Engineer: The target is a bacterial acyl carrier protein, with this sequence: MNNDVFEKVQAIIVEQFEKDPQEVTRDKLLVEDLELDSLDMFDFVCALEKEYDFHFEREMGSSVGTVGDIVEQLEQHLSK

The starting binder is a nanobody, numbered sequentially along its chain: QVQLVESGGGLVQAGGSLRLSCAASGFTSDDYFMAWYRQAPGKEREWVAAISRRGGTIRYADSVKGRFTISRDNAKNTVYLQMNSLKPEDTAVYYCNVGRLVKGINFEDYWGQGTQVTVSA

The two are predicted to dock like this:
């Protein structure tokens, strides 16, 4: 498990959406738990794509629900 | 089925105002956002402003902050862009955009046909 990616994702969520860092854990649902609306989600994805200089593929993005899902997808991208 | 109808473009003198409208129809999901983009001749399309449907979140590009105001009428599914203190560099085709979250982090984009805004010196 690569904590560098998680910590960066957590920092983006905390700073961009003014969340408590302790609330942002791998098991949290982006929409239901962290209450990101569609515009928040759009901004979040754009921030990630800019940070990691890539574009989420449709199949990859459709399996994402939690913070941990995002981290896993980013880690898979970085290892290819 | 999904339709975006833009209106309110035109010719205006520098320092003047225009109000753009975009009516959205044909959406079955309640979780989408509406945005305005613009494209000047010979330049890339640029984002101008966005507003969430439910959360009241509003975002502006730095170039328009303090001059443009985005708002919406949820009963009419319509978004407005009030453009004040217009400058010649605001001249562009303005596009209405709807972004709808589909599954996970995937979005569908819908675009209007655009409305021309021309600001004369």
């Amino acid at each position: 498990m690569n904590n560098d990616v998680f910590e960066k994702v957590q920092a983006i969520i905390v700073e961009q959406f003014e969340k408590d860092p302790q609330e942002v854990t791998r098991d949290k649902l982006l929409v239901e738990d962290l209450e990101l609306d569609s515009l928040d989600m759009f901004d979040f994805v754009c921030a990630l794509e800019k940070e990691y200089d890539f574009h989420f593929e449709r199949e990859m993005g459709s399996s994402v629900g939690t913070v941990g899902d995002i981290v896993e997808q980013l880690e898979q991208h970085l290892s290819k | 089925q999904v339709q975006l109808v833009e209106s309110g473009g035109g010719l205006v003198q520098a320092g003047g105002s225009l109000r753009l409208s975009c009516a959205a129809s044909g959406f079955t999901s309640d979780d989408y956002f509406m945005a305005w983009y613009r494209q000047a001749p010979g330049k890339e399309r640029e984002w101008v402003a966005a507003i969430s449907r439910r959360g009241g979140t509003i975002r502006y590009a730095d170039s328009v902050k303090g001059r443009f105001t985005i708002s919406r009428d949820n009963a009419k599914n319509t978004v407005y862009l009030q453009m004040n203190s217009l400058k010649p560099e605001d001249t562009a085709v303005y596009y209405c955009n709807v972004g709808r979250l589909v599954k996970g982090i995937n979005f569908e984009d819908y675009w209007g046909q655009g409305t021309q805004v021309t600001v004369s010196a």

Analyst: Every structure and every change in binding discussed here is a prediction, not a measurement.

Engineer: The first mutant changes the binder's Ser52 to Ile in CDR2, where the serine rests against the target's Leu39. What happens to predicted affinity?

Analyst: It falls sharply, and the mutant has no reliable docked position. A hydrophobic neighbour for leucine sounds attractive, but branched isoleucine probably needs more room than this spot offers. Ser52 stays.

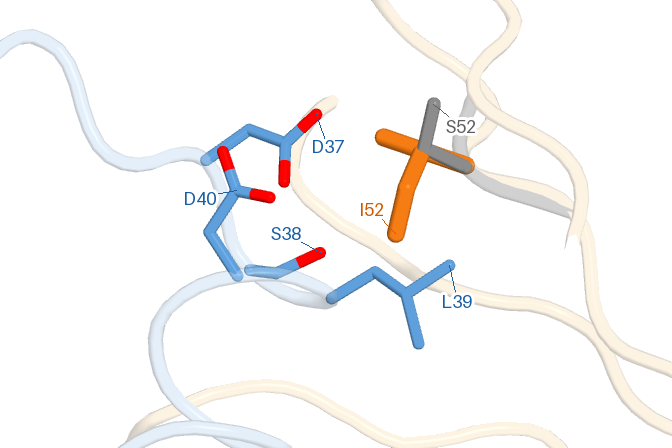
Ser52 to Ile, overlaid on the earlier pose near target Asp37, Ser38, Leu39 and Asp40, with the old side chain gray, the new one orange and target residues blue. The close-ups each come from a single predicted structure, whose polar contacts are dashed; only those that persist from model to model count as bonds in the text.

Engineer: The binder's Ala50, also in CDR2, touches the same leucine. What is the expected outcome of Ala50 to Val?

Analyst: Binding is predicted to improve. Valine still contacts target Leu39, and its two extra carbons plausibly fill the space beside that greasy side chain more snugly. Val50 joins the working design.

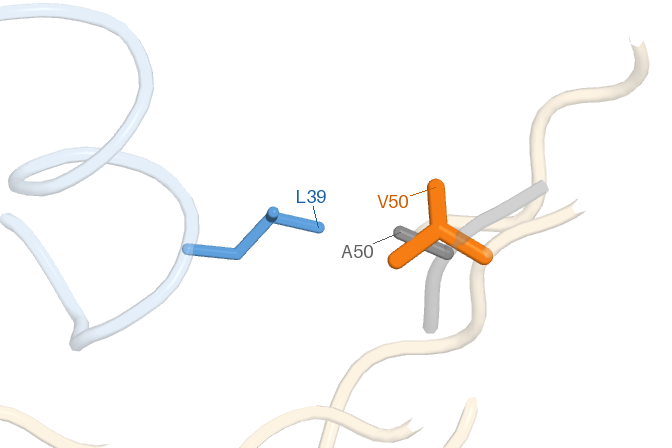
Ala50 to Val beside target Leu39.

Engineer: In CDR3, the binder's Phe107 lies against target Met41 and Phe42. How does Phe107 to Glu compare with the working design?

Analyst: It is expected to underperform, and its placement becomes uncertain. The likely cost is twofold: the ring's hydrophobic contact goes, and a charge that prefers water arrives at a nonpolar patch. We keep the phenylalanine.

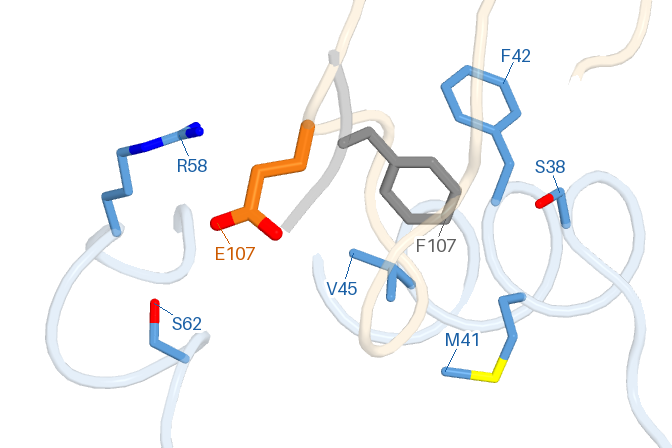
Phe107 to Glu, overlaid on the earlier pose near target Met41, Phe42, Val45 and Arg58.

Engineer: Take Asp31 to Glu, Val50 to Ile and Phe107 to Val together. The binder's Asp31, in CDR1, hydrogen-bonds to target Ser38 near the like-charged Asp37. Val50 meets Leu39, and Phe107 meets Met41 and Phe42. Tighter or looser?

Analyst: Much looser in the prediction, with no dependable pose. Glutamate could overreach the serine, isoleucine could crowd the leucine, and valine covers less surface than a ring. These effects can't be separated, and none of the mutations is kept.

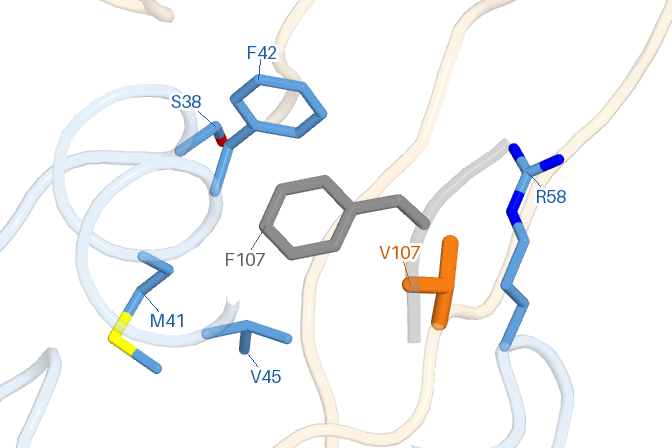
Phe107 to Val near target Ser38, Met41, Phe42, Val45 and Arg58.

Engineer: What does Asp31 to Arg alone do to the strength of the complex? It reverses the charge beside target Asp37, at the residue bonded to Ser38.

Analyst: It is predicted to weaken it greatly, leaving no trustworthy binding geometry. Opposite charges look appealing, but long arginine probably cannot fit where a short side chain makes close hydrogen bonds. The working design is unchanged.

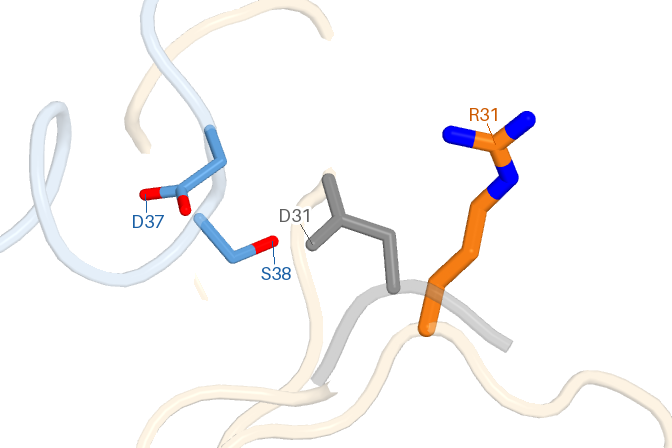
Asp31 to Arg, overlaid on the earlier pose beside target Asp37 and Ser38.

Engineer: Next door, the binder's Tyr32 only grazes target Ser38. Does Tyr32 to Trp strengthen the hold?

Analyst: No, predicted binding stays roughly where it was. Tryptophan makes no persistent target contact, although the binder's Leu101 now leans on Ser38. The larger ring seems to have little to engage, and Tyr32 remains.

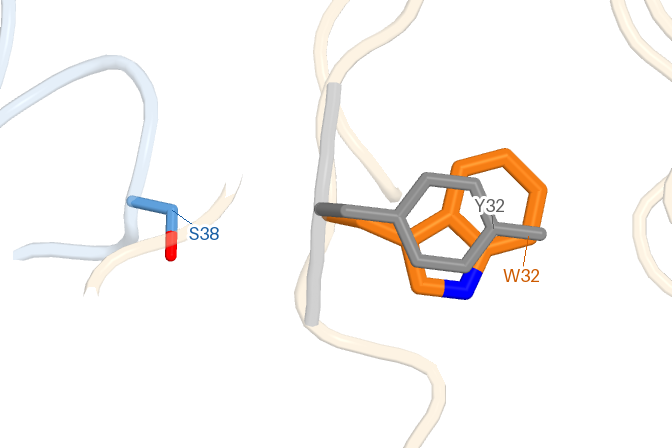
Tyr32 to Trp near target Ser38.

Engineer: Now combine Asp31 to Glu, Leu101 to Arg and Asn106 to Tyr. Asp31 bonds to target Ser38. In CDR3, Leu101 touches Met41 and bonds to Ser38 through its backbone, while Asn106 lies against Arg58 and Gly61 and hydrogen-bonds to Ser62 and the Arg58 backbone. What happens to affinity?

Analyst: Predicted affinity drops steeply, and the complex no longer models convincingly. Charge beside the methionine, bulk replacing a compact hydrogen-bonding amide, or the longer acid could each contribute. No single culprit can be named, and the set is dropped.

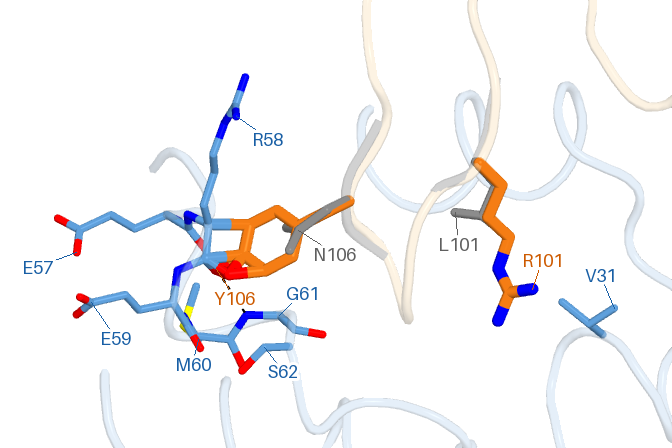
Asn106 to Tyr and Leu101 to Arg, with target Val31 and the stretch from Glu57 to Ser62.

Engineer: The binder's Phe33, in CDR1, nestles against target Ser38, Leu39 and Phe42. What should we expect from Phe33 to Lys?

Analyst: Predicted binding is severely impaired, with no settled pose. A flexible, charged chain is presumably a poor substitute for a broad ring that covers both a leucine and another phenylalanine. Phe33 stays.

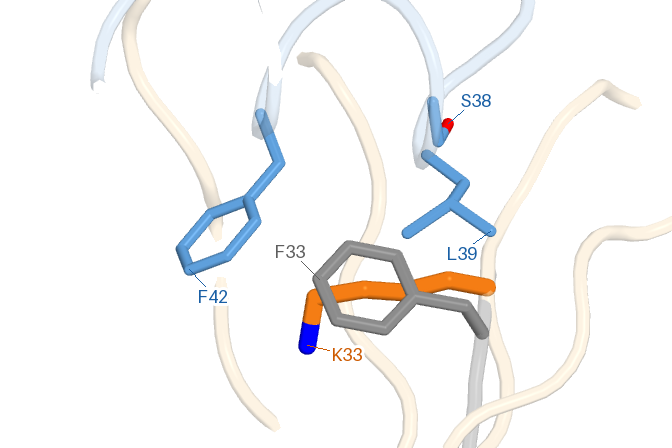
Phe33 to Lys among target Ser38, Leu39 and Phe42.

Engineer: Evaluate Leu101 to Tyr on its own. The leucine touches target Met41 and makes that backbone bond to Ser38.

Analyst: It is predicted to bind less well than the working design. Tyrosine keeps the bond and reaches target Ser38, Met41, Phe42 and Val45. However, the binder's Phe107 loses Met41, and Asn106 loses its contact with Gly61. The ring seems to gain surface by displacing its own neighbours, so we retain leucine.

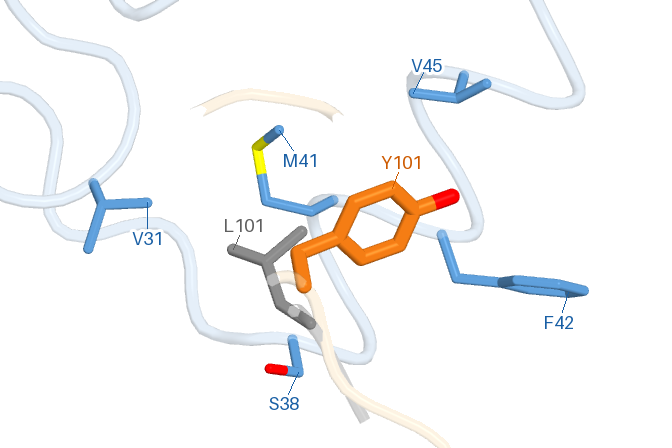
Leu101 to Tyr with target Val31, Ser38, Met41, Phe42 and Val45.

Engineer: The binder's Glu108, in CDR3, just brushes target Arg58. Is the Glu108 to Asp mutant tighter or looser?

Analyst: Tighter, as modelled. Aspartate forms a salt bridge with Arg58, the binder's Phe107 gains a backbone hydrogen bond to that arginine, and Leu101 settles against Ser38. The charge is the same, so the shorter reach probably positions it better. Asp108 is carried forward.

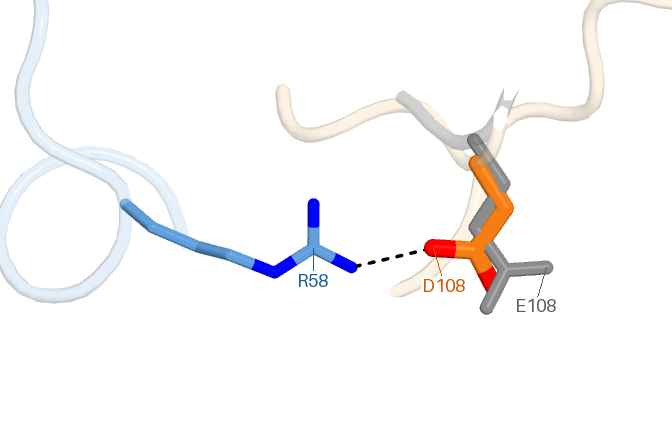
Glu108 to Asp beside target Arg58.

Engineer: Gly99, near the start of the binder's CDR3, has only slight contact with target Ser38. What does Gly99 to Asn do to the complex?

Analyst: It is predicted to strengthen it. Asparagine only skims target Phe42, and the binder's Leu101 loses its packing against Ser38, so the contacts don't explain the gain. Asn99 enters the working design.

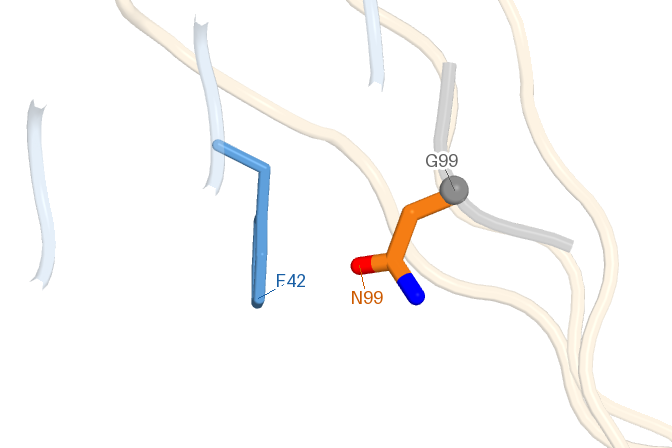
Gly99 to Asn near target Phe42.

Engineer: Further along that loop, Gly104 lightly touches target Gly61, Ser62 and Val64. Does Gly104 to Ser strengthen binding?

Analyst: No, computed binding gets weaker. Serine contacts Val64 and hydrogen-bonds to its backbone, and the binder's Leu101 regains Ser38. But Ile105 loses target Met41 and a backbone bond to Gly61, while Asn106 loses its bond to Ser62. The new hydrogen bond may come at the price of shifting the loop. Serine is not adopted.

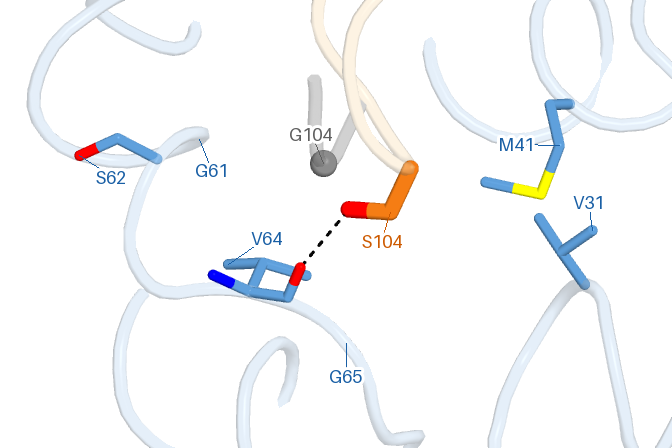
Gly104 to Ser with target Met41, Gly61, Ser62 and Val64.

Engineer: Consider Ser52 to Asp, Val102 to Asp and Phe107 to Lys. Ser52 touches target Leu39, and Val102 in CDR3 grazes Arg58. Phe107 covers Ser38, Met41 and Phe42, with its backbone bonded to Arg58. How does affinity respond?

Analyst: It is expected to fall a long way, and no credible pose emerges. Two of the new charges replace residues facing hydrophobic side chains, a plausible penalty, though the individual effects are unknown. All three mutations are discarded.

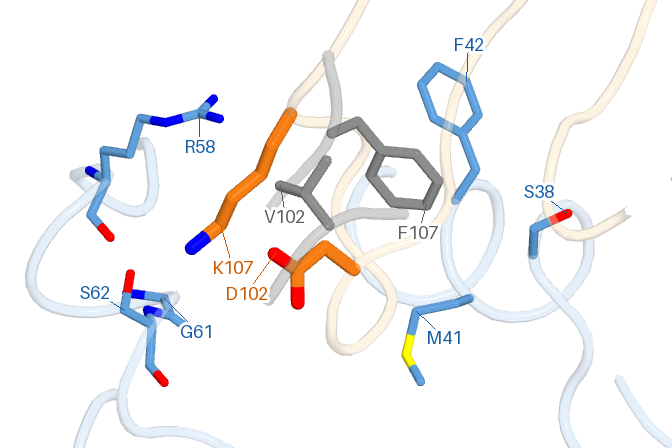
Phe107 to Lys and Val102 to Asp, overlaid on the earlier pose near target Met41, Phe42 and Arg58.

Engineer: Phe33 to Leu keeps a hydrophobic residue where the ring meets target Ser38, Leu39 and Phe42. What is the expected outcome?

Analyst: Modelled binding is far poorer, and the docking is unreliable. Since lysine and leucine both fare badly, greasiness alone appears insufficient, and the ring's size and flat shape probably matter. We keep Phe33.

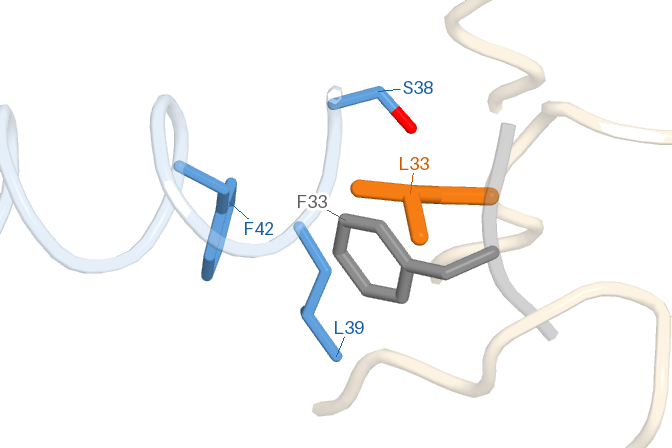
Phe33 to Leu beside target Ser38, Leu39 and Phe42.

Engineer: In the current working design, Asp31 makes only glancing contact with target Ser38. How does Asp31 to Asn compare?

Analyst: It is expected to match the working design. Asparagine touches Ser38 just as lightly, which suggests that a short polar side chain serves here with or without the charge. Aspartate stays in place.

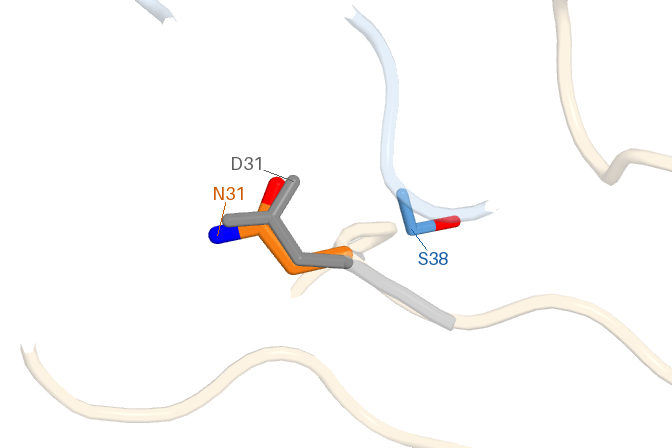
Asp31 to Asn near target Ser38.

Engineer: What about Asp31 to Asn with Gly104 to Pro and Asp109 to Glu? Asp31 brushes target Ser38, Gly104 brushes Gly61, Ser62 and Val64, and Asp109 in CDR3 has no lasting contact. Tighter or looser?

Analyst: Tighter, by prediction. Asn31 hydrogen-bonds to the Ser38 backbone, Pro104 rests against Val64, and Glu109 still has no stable partner. The binder's Leu101 picks up Ser38 and Ile105 trades Met41 for Met60, while Tyr32 loses a backbone bond to Ser38 and Lys103 leaves Ser62. Proline may stiffen the loop in a useful shape. Asn31 alone made little difference, but neither other mutation is isolated, so the credit belongs to the set. All three are carried forward.

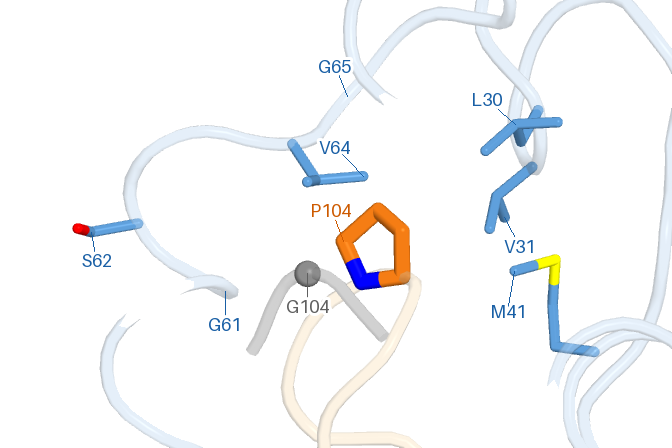
Gly104 to Pro with target Val31, Met41, Gly61, Ser62 and Val64.

Engineer: The binder's Ile58, in CDR2, has no consistent contact with the target. What does Ile58 to Thr do to the complex?

Analyst: Nothing notable in the prediction. Threonine also stays clear of the target, which likely explains the indifference, although the binder's Tyr32 recovers its backbone bond to Ser38. Ile58 remains.

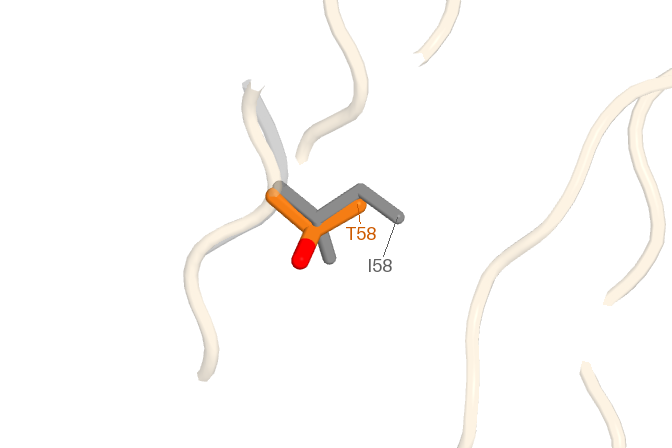
Ile58 to Thr, with no target residue close enough to be drawn.

Engineer: Arg53, in the same binder loop, also lacks a regular partner. Does Arg53 to Tyr strengthen the hold?

Analyst: No, modelled binding is about the same. Tyrosine finds no partner either, and the binder's Asn31 loses its bond to the Ser38 backbone without evident cost. Position 53 seems peripheral, and we keep arginine.

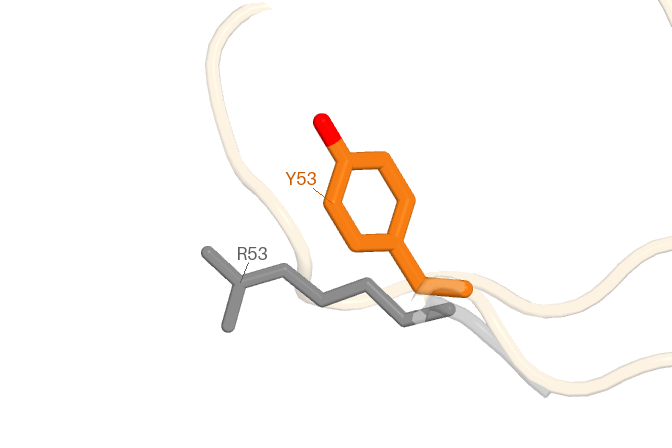
Arg53 to Tyr, with no target residue near enough to show.

Engineer: The binder's Pro104 sits against target Val64. What happens to affinity with Pro104 to Met?

Analyst: Predicted affinity falls sharply. Methionine reaches target Val31, Val64 and Gly65, and the binder's Tyr32 regains its backbone bond to Ser38, so the contacts alone don't account for the loss. A long, flexible residue may give up a loop shape that compact proline supports. Pro104 stays.

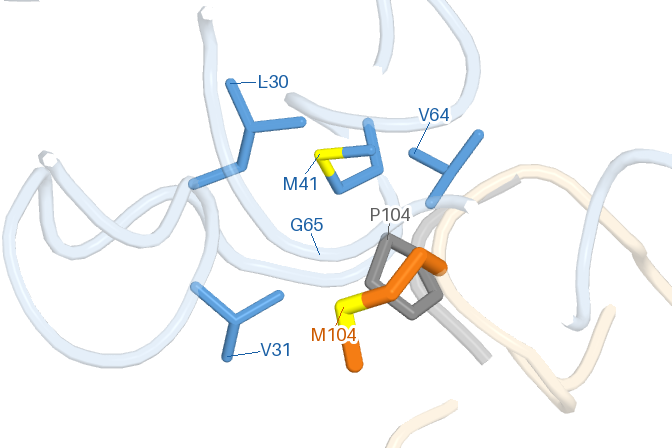
Pro104 to Met with target Leu30, Val31, Met41, Val64 and Gly65.

Engineer: Which design comes out best overall?

Analyst: The one carrying Asp31 to Asn, Ala50 to Val, Gly99 to Asn, Gly104 to Pro, Glu108 to Asp and Asp109 to Glu. It is predicted to bind far better than the start, with a confidently modelled interface. Its sequence is: QVQLVESGGGLVQAGGSLRLSCAASGFTSDNYFMAWYRQAPGKEREWVAVISRRGGTIRYADSVKGRFTISRDNAKNTVYLQMNSLKPEDTAVYYCNVNRLVKPINFDEYWGQGTQVTVSA

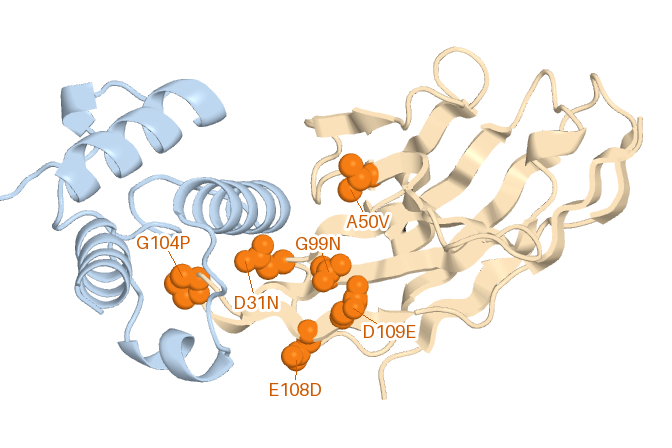
The whole final complex, with the target pale blue, the binder pale orange and side chains that differ from the start as orange spheres.

Engineer: So what does this target want from a binder?

Analyst: The predictions favor close, well-shaped cover for the helical patch formed by target Ser38, Leu39, Met41 and Phe42. On the binder, that means aromatic rings at 33 and 107, leucine at 101, valine at 50 and a small serine at 52, with Thr57 also against Leu39. A short polar residue at 31 suits target Ser38.

Beside that patch, the binder's Ile105 lies against target Val45, Phe56, Met60, Gly61 and Val64, though it was never varied. Proline at 104 and asparagine at 99 accompany it in the favored loop. Charges pair with specific partners: binder Asp108 with target Arg58, whose backbone also bonds to Asn106, and the unvaried binder Arg59 with target Asp43.

The predictions argue against charges facing the hydrophobic patch, replacing the ring at 33 even with leucine, and bulky substitutions at 31, 52, 101 or 104. The changes at 32, 53 and 58 offer little. Above all, they favor a side chain that fits with its neighbours over one that merely touches more of the target.